Biochemist: The target is a DUF2620 domain-containing protein from Chloroflexota, possibly just one domain of it, and the binder is a 66-residue minibinder.

Target sequence: MATIYIGGVGKADLKRLLEQRRDPTLNVVVSNDLEAGQLLKRRSDAYYIGTCHTGAGGSLGALMAFLGRQRCHTFGRQARVSVEEVQKLLAAGIRAFGVSVDQINTVVPVLVEAIQSYQPPRS

Starting binder, our initial template: SEFEREMREYLLLDVYEEPDLNKQVRMLEEFIRIGEGQPDAEPRLARMMLRILREELRIVRREAGQ

In silico complex, binder last:
Amino acid sequence: MATIYIGGVGKADLKRLLEQRRDPTLNVVVSNDLEAGQLLKRRSDAYYIGTCHTGAGGSLGALMAFLGRQRCHTFGRQARVSVEEVQKLLAAGIRAFGVSVDQINTVVPVLVEAIQSYQPPRS
Amino acid sequence: SEFEREMREYLLLDVYEEPDLNKQVRMLEEFIRIGEGQPDAEPRLARMMLRILREELRIVRREAGQ
């Protein structure tokens, strides 16, 4: 079971998209980046998807402060994203993702598929 | 900077969705409590985040009559 914390300006649309999957192996939790950042410090099987207007990176500011920039990734507004590409990010330790609100429907399904197929190392 | 402005907007999003000023104060106090932890992975960002939250708490407390 993967826990995905979601936040940002598009969190309602993102929650609706994820819940439409009807996937019992996903645990979707509406949160904010401060709470998510604290929780992600303690867990390797938890992820954050933040939604923002531009992708300038400020939407992950608290996550960057708590986890480090090397654990955060912001997709650009015209990003082309594959499951393989996300799996590489996950393997590199990325757990917090920033997605532009106009790309939720195209990027988030790829993120979820990659997260669900990813098996993090057990501590 | 654009990064700081975006960060501010994002940090305060949930606070401004709350209509009750006293609850806004409690949310900001909780956010500050969560953010107070040293050392963080990026201490300069952590200090910027806390400055933003503390400035807003002062404003909201004044508006709430505290």

Where does the binder sit?

Structural biologist: It covers the target's glycine-rich loop from His53 to Ser59, a helical surface including Leu34, Met64, Ala65 and Phe66, and charged residues such as Lys11 and Asp33. All structures and outcomes here are computed, and none has been confirmed by experiment.

Biochemist: What does Met7→Glu do in the binder's first helix?

Structural biologist: It is predicted to be harmful, so the template stays. Met7 lies against target Gly58 and Gly61, whereas the mutant cannot be placed reliably. That surface probably offers little compensation for burying a charge.

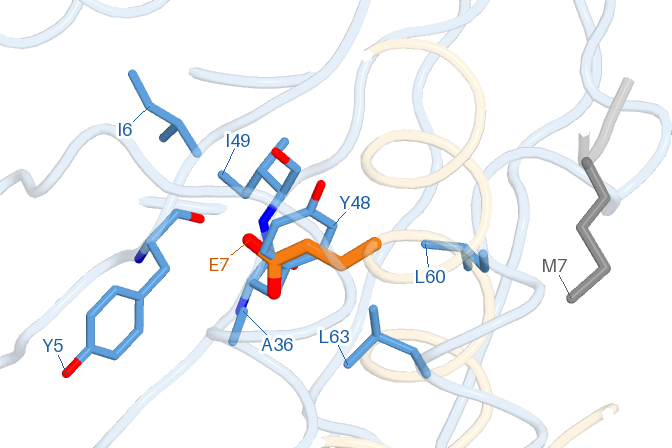
Met7→Glu is laid onto the template's pose, with the old side chain gray, the new one orange and target residues, including Leu60 and Leu63, blue. These views use one predicted model apiece and draw its polar contacts as dashes; the description keeps to bonds found in a majority of the models.

Biochemist: And Tyr10→Asn, a turn further along?

Structural biologist: The modelled interface improves, and this mutant becomes the template. Asparagine keeps tyrosine's contact with target Ser59 and adds a hydrogen bond to target Asp33. Binder Glu6 and Glu9 also gain contacts, so a smaller side chain may let the helix settle closer.

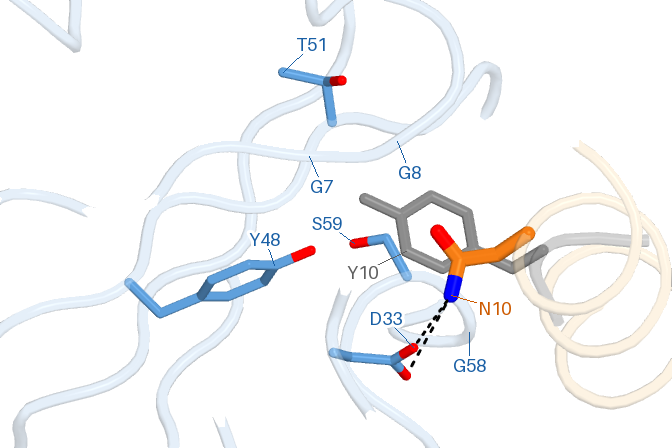
Tyr10→Asn is shown with target Asp33, Tyr48 and Ser59.

Biochemist: What about Gln38→Ser, in the loop after the binder's second helix?

Structural biologist: That mutant is predicted to bind far worse and is dropped. Binder Gln38 hydrogen-bonds to target Lys41 and rests against target Phe66. Serine is presumably too short to do the same, though the mutant's placement is uncertain.

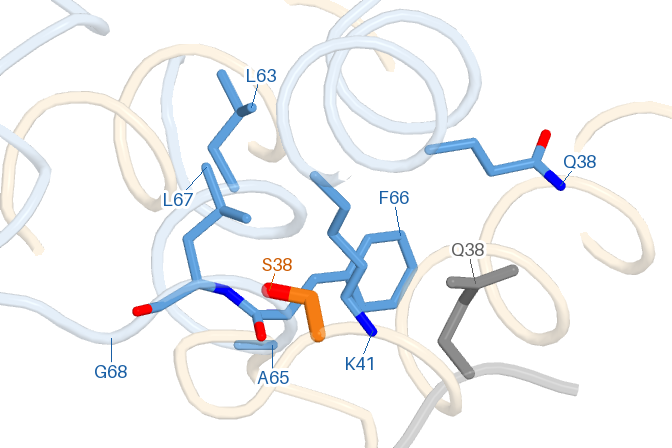
Gln38→Ser is overlaid on the template's pose near target Lys41 and Phe66.

Biochemist: How do Phe3→Asn and Glu6→Ser fare together in the first helix?

Structural biologist: The predicted effect is strongly negative, and neither is kept. Phe3 covers target Gly57, Gly58 and Met64, while asparagine only grazes the loop. Glu6 hydrogen-bonds to target Thr54 and the backbone from there to Gly58, a natural cradle for a carboxylate; serine retains only a contact with Gly58. Either loss could be responsible.

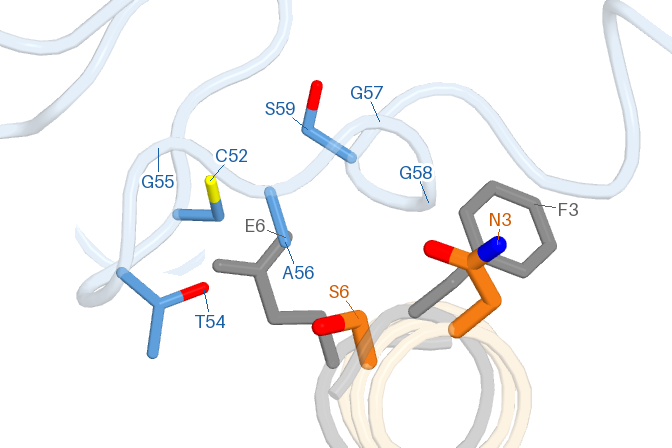
Phe3→Asn and Glu6→Ser appear beside target Cys52 and Thr54 through Ser59.

Biochemist: What happens with Ala41→Met in the binder's loop?

Structural biologist: It is predicted to be harmless but no help, so alanine stays. Ala41 makes a backbone hydrogen bond with target Ala65 and touches target Leu67. Methionine instead leans on target Ala65 and Phe66, while binder Gln38 loses its bond to target Lys41. Gains and losses may cancel.

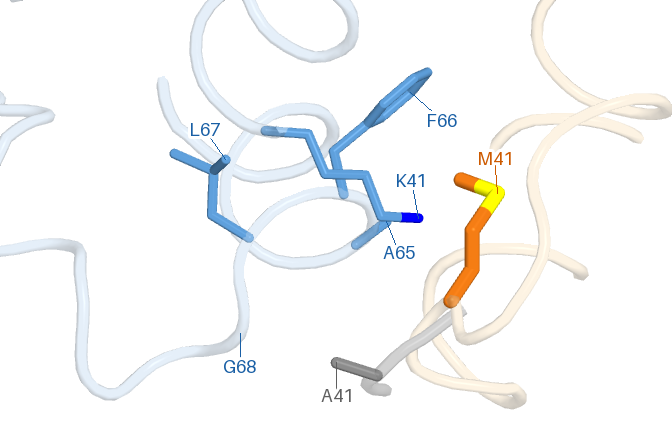
Ala41→Met is shown with target Ala65, Phe66 and Leu67.

Biochemist: And Gly35→Val in the second helix?

Structural biologist: It is expected to enhance affinity greatly, and it joins the template. Glycine only brushes target Phe66, and valine makes similarly faint contact with target Leu34 and Phe66, which hardly explains the effect. Binder Ile34 and Ala41 gain contacts with that patch, though Glu42 loses some nearby. Replacing a flexible glycine may steady the helix.

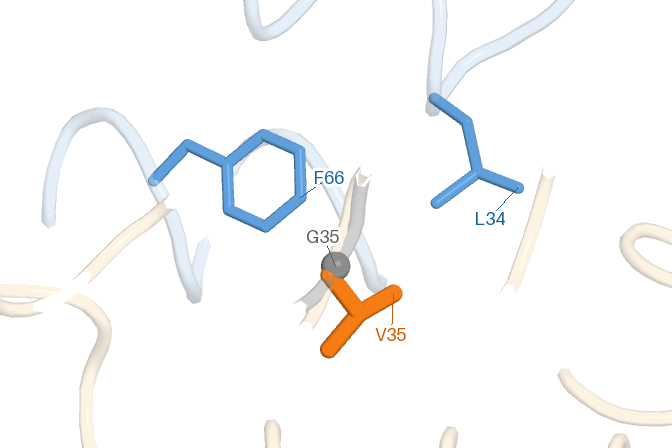
Gly35→Val is drawn with target Leu34 and Phe66.

Biochemist: What does Asn10→Asp do?

Structural biologist: The predicted effect is neutral, and Asn10 remains. Aspartate still touches target Ser59 but trades the hydrogen bond to target Asp33 for a nearby like charge. This suggests the earlier gain owes more to removing tyrosine's bulky ring than to that bond.

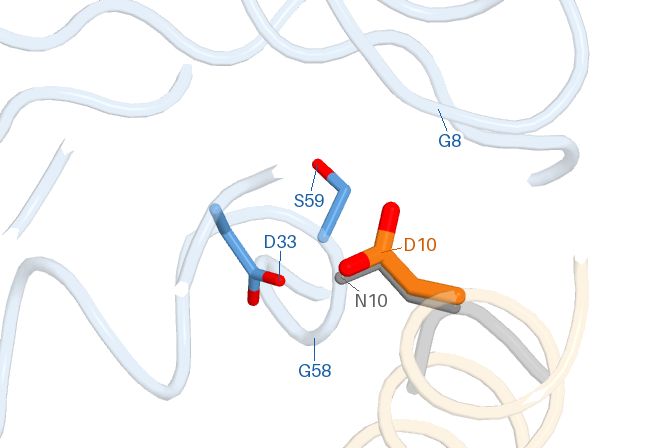
Asn10→Asp is shown near target Asp33 and Ser59.

Biochemist: How about Phe3→Val with Ile34→His?

Structural biologist: The modelled interface deteriorates sharply, so the template stands. Valine loses phenylalanine's contacts with target Gly57 and Met64. In the second helix, histidine keeps isoleucine's contacts with target Leu34 and Gln38, adding a hydrogen bond to the latter, but loses target Phe66. Reduced hydrophobic coverage is a plausible cause, though neither substitution is isolated.

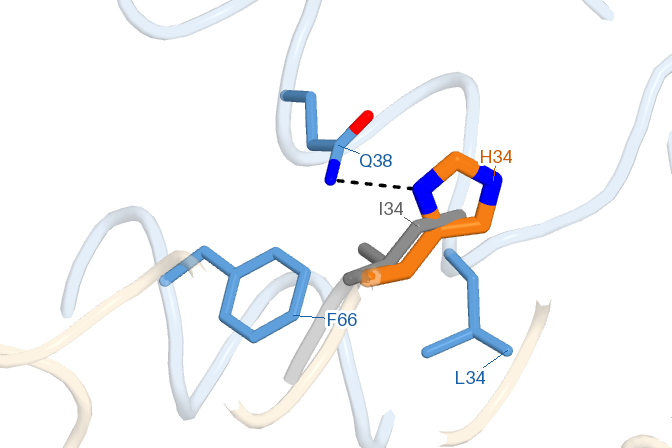
Ile34→His appears with target Leu34, Gln38 and Phe66.

Biochemist: And Asp14→Asn with Val35→Ala?

Structural biologist: The pair is expected to reduce affinity greatly and is discarded. In the first helix, Asp14's salt bridge to target Lys11 gives way to hydrogen bonds with that lysine and the backbone of target Ser31. Alanine skims the same residues as valine, but binder Ala41 loses target Phe66. The missing charge, the missing bulk or both may matter.

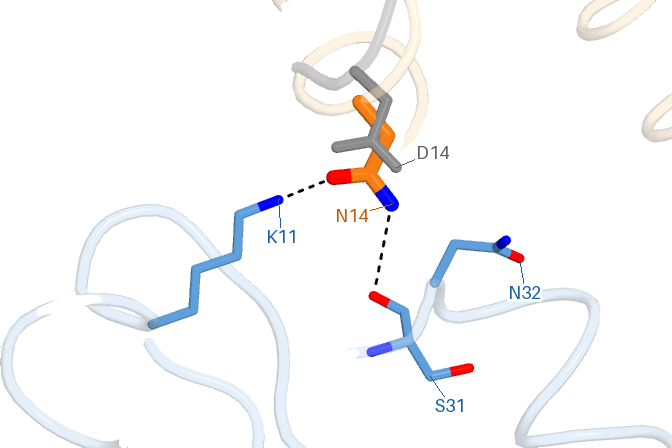
Asp14→Asn is shown with target Lys11, Ser31 and Asn32.

Biochemist: What comes of Glu2→Met with Leu13→Gly, both in the first helix?

Structural biologist: The mutant is predicted to bind about as well and is not adopted. Methionine stays against target Thr54 and Ala56 without glutamate's hydrogen bond to Thr54, and glycine gives up leucine's contact with target Gly8. Binder Glu9 loses contacts too, and Glu17 its salt bridge to target Lys11, so these interactions may be peripheral.

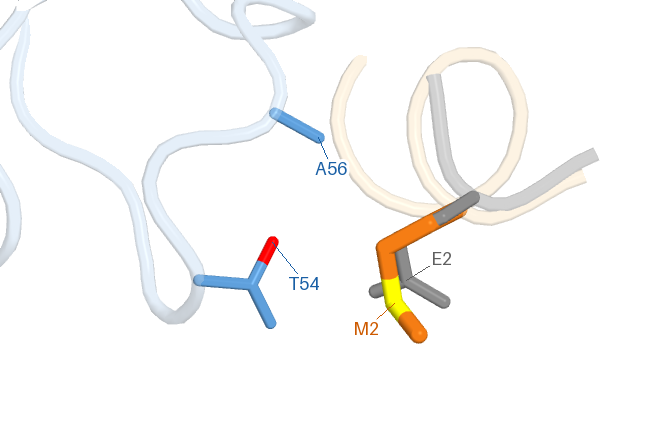
Glu2→Met is drawn beside target Thr54 and Ala56.

Biochemist: And Glu42→Asp in the binder's loop?

Structural biologist: The modelled interface is essentially unchanged, and Glu42 stays. Both residues hydrogen-bond to target Ala65 backbone to backbone, which probably makes side-chain length unimportant.

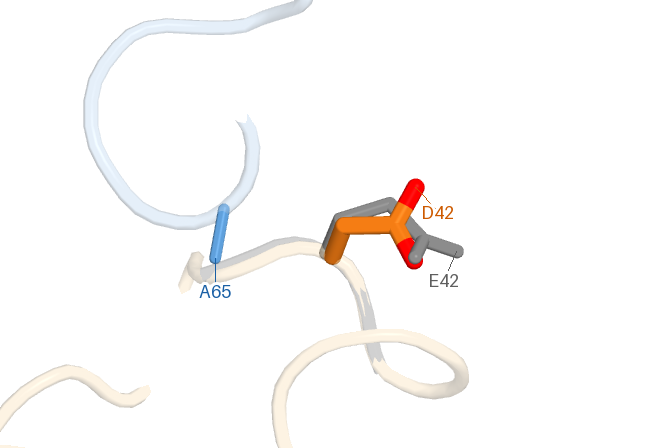
Glu42→Asp is shown with target Ala65.

Biochemist: What about Asn10→Glu?

Structural biologist: It is expected to leave affinity about the same, so the template keeps asparagine. Glutamate retains target Ser59 and hydrogen-bonds to target Tyr48 and the backbone of target Gly8 and Asp33. Repulsion from Asp33's side chain, asparagine's bonding partner, may offset those gains.

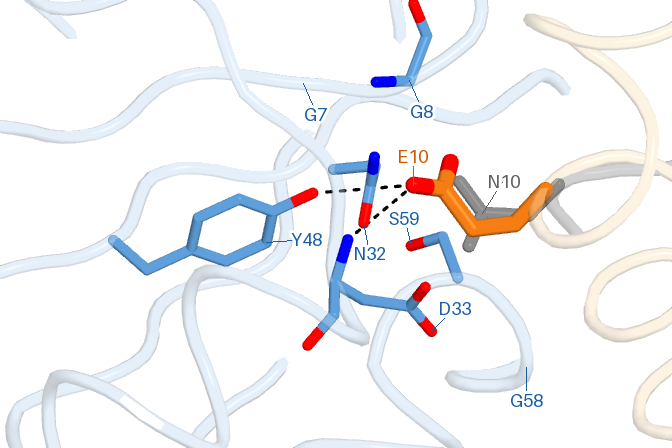
Asn10→Glu appears among target Gly8, Asp33, Tyr48 and Ser59.

Biochemist: How does Asp14→Glu with Leu45→Phe fare?

Structural biologist: The pair is predicted to be harmless, without any gain, and is not carried forward. Glutamate preserves the salt bridge to target Lys11 and hydrogen-bonds to target Asn32. In the third helix, phenylalanine keeps leucine's contacts with target Met64 and Ala65 and reaches Arg69. Each seems to fill its predecessor's role.

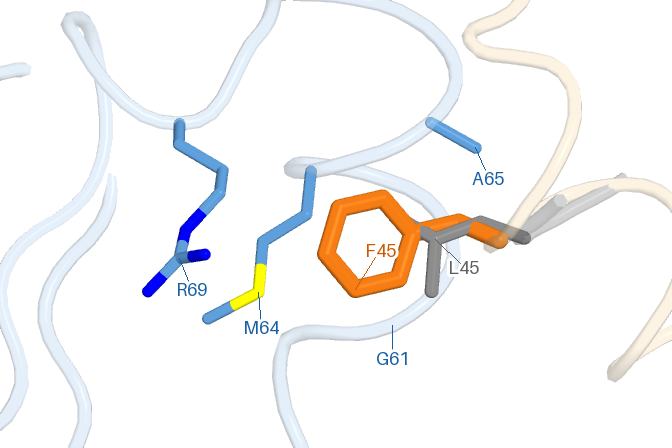
Leu45→Phe is shown with target Met64, Ala65 and Arg69.

Biochemist: And Glu6→Val with Asp14→Tyr?

Structural biologist: That is predicted to be very harmful, and both acids stay. The mutant has no dependable placement, so its contacts are unknown. Valine's side chain cannot reproduce Glu6's hydrogen bonds to the target loop, nor tyrosine the salt bridge to target Lys11; either could explain the result.

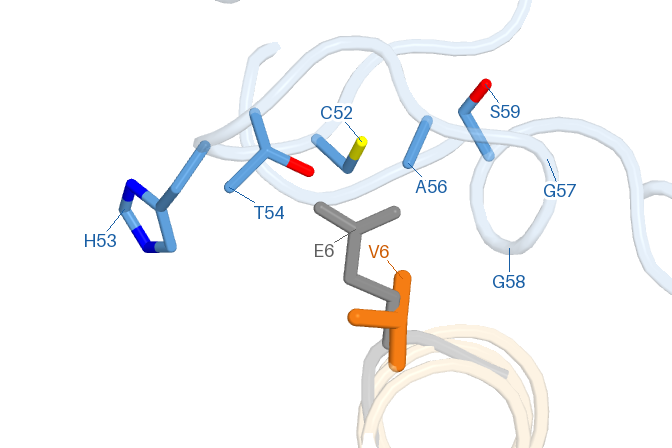
Glu6→Val is drawn with target Cys52, Thr54, Ala56 and Gly58.

Biochemist: What does Met7→Ile do?

Structural biologist: The predicted effect is negligible, and methionine remains. Isoleucine rests on target Gly58 and Gly61 just as methionine does. Given the glutamate result, hydrophobic character seems to count more than exact shape.

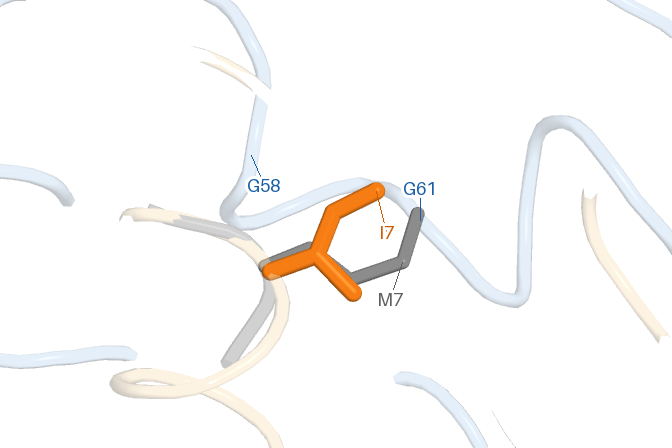
Met7→Ile is shown against target Gly58 and Gly61.

Biochemist: What about Glu2→Ala with Glu30→Arg?

Structural biologist: This mutant is predicted to bind better and becomes the template. Alanine loses glutamate's hydrogen bond to target Thr54 and scarcely reaches Thr54 or Ala56. In the second helix, Glu30 has no consistent partner on the target, whereas arginine forms a salt bridge with target Glu35. That bridge is a plausible contributor, but neither substitution is assessed alone.

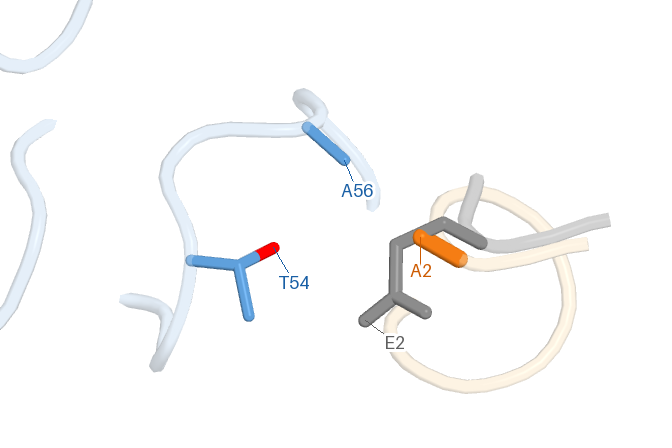
Glu2→Ala appears beside target Thr54 and Ala56.

Biochemist: Which design ranks best overall?

Structural biologist: The one carrying Glu2→Ala, Tyr10→Asn, Glu30→Arg and Gly35→Val. It is predicted to bind far better than the start, with a confidently modelled interface.

Its sequence: SAFEREMRENLLLDVYEEPDLNKQVRMLERFIRIVEGQPDAEPRLARMMLRILREELRIVRREAGQ

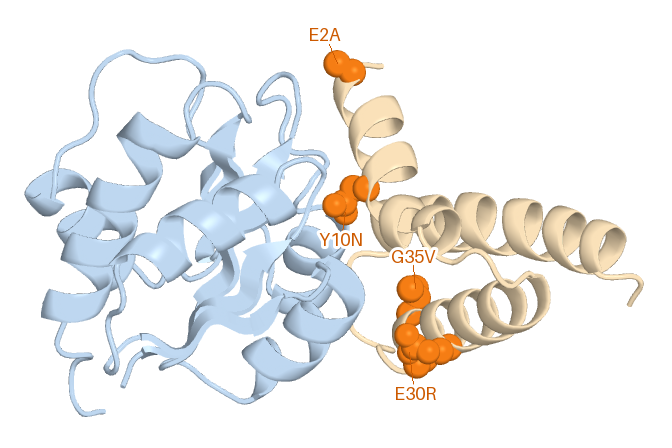
The whole final complex shows the target in pale blue, the binder in pale orange and the side chains that differ from the start as orange spheres.

Biochemist: So what does this target want from a binder?

Structural biologist: The predictions favor glutamate at binder position 6 for the target's glycine-rich loop, an acid at 14 for target Lys11, phenylalanine at 3 and a hydrophobic residue at 34, with arginine at 30 possibly helping opposite target Glu35. All of that rests on paired substitutions.

Single substitutions favor a hydrophobic side chain at binder position 7, asparagine or an acid at 10, valine at 35 near target Leu34 and Phe66, and glutamine at 38 reaching target Lys41. Positions 41 and 42 tolerate the replacements tried. The predictions argue against glutamate at 7, tyrosine at 10, glycine at 35 and serine at 38, and against combinations that shrink binder Phe3 or remove the charge from Glu6 or Asp14.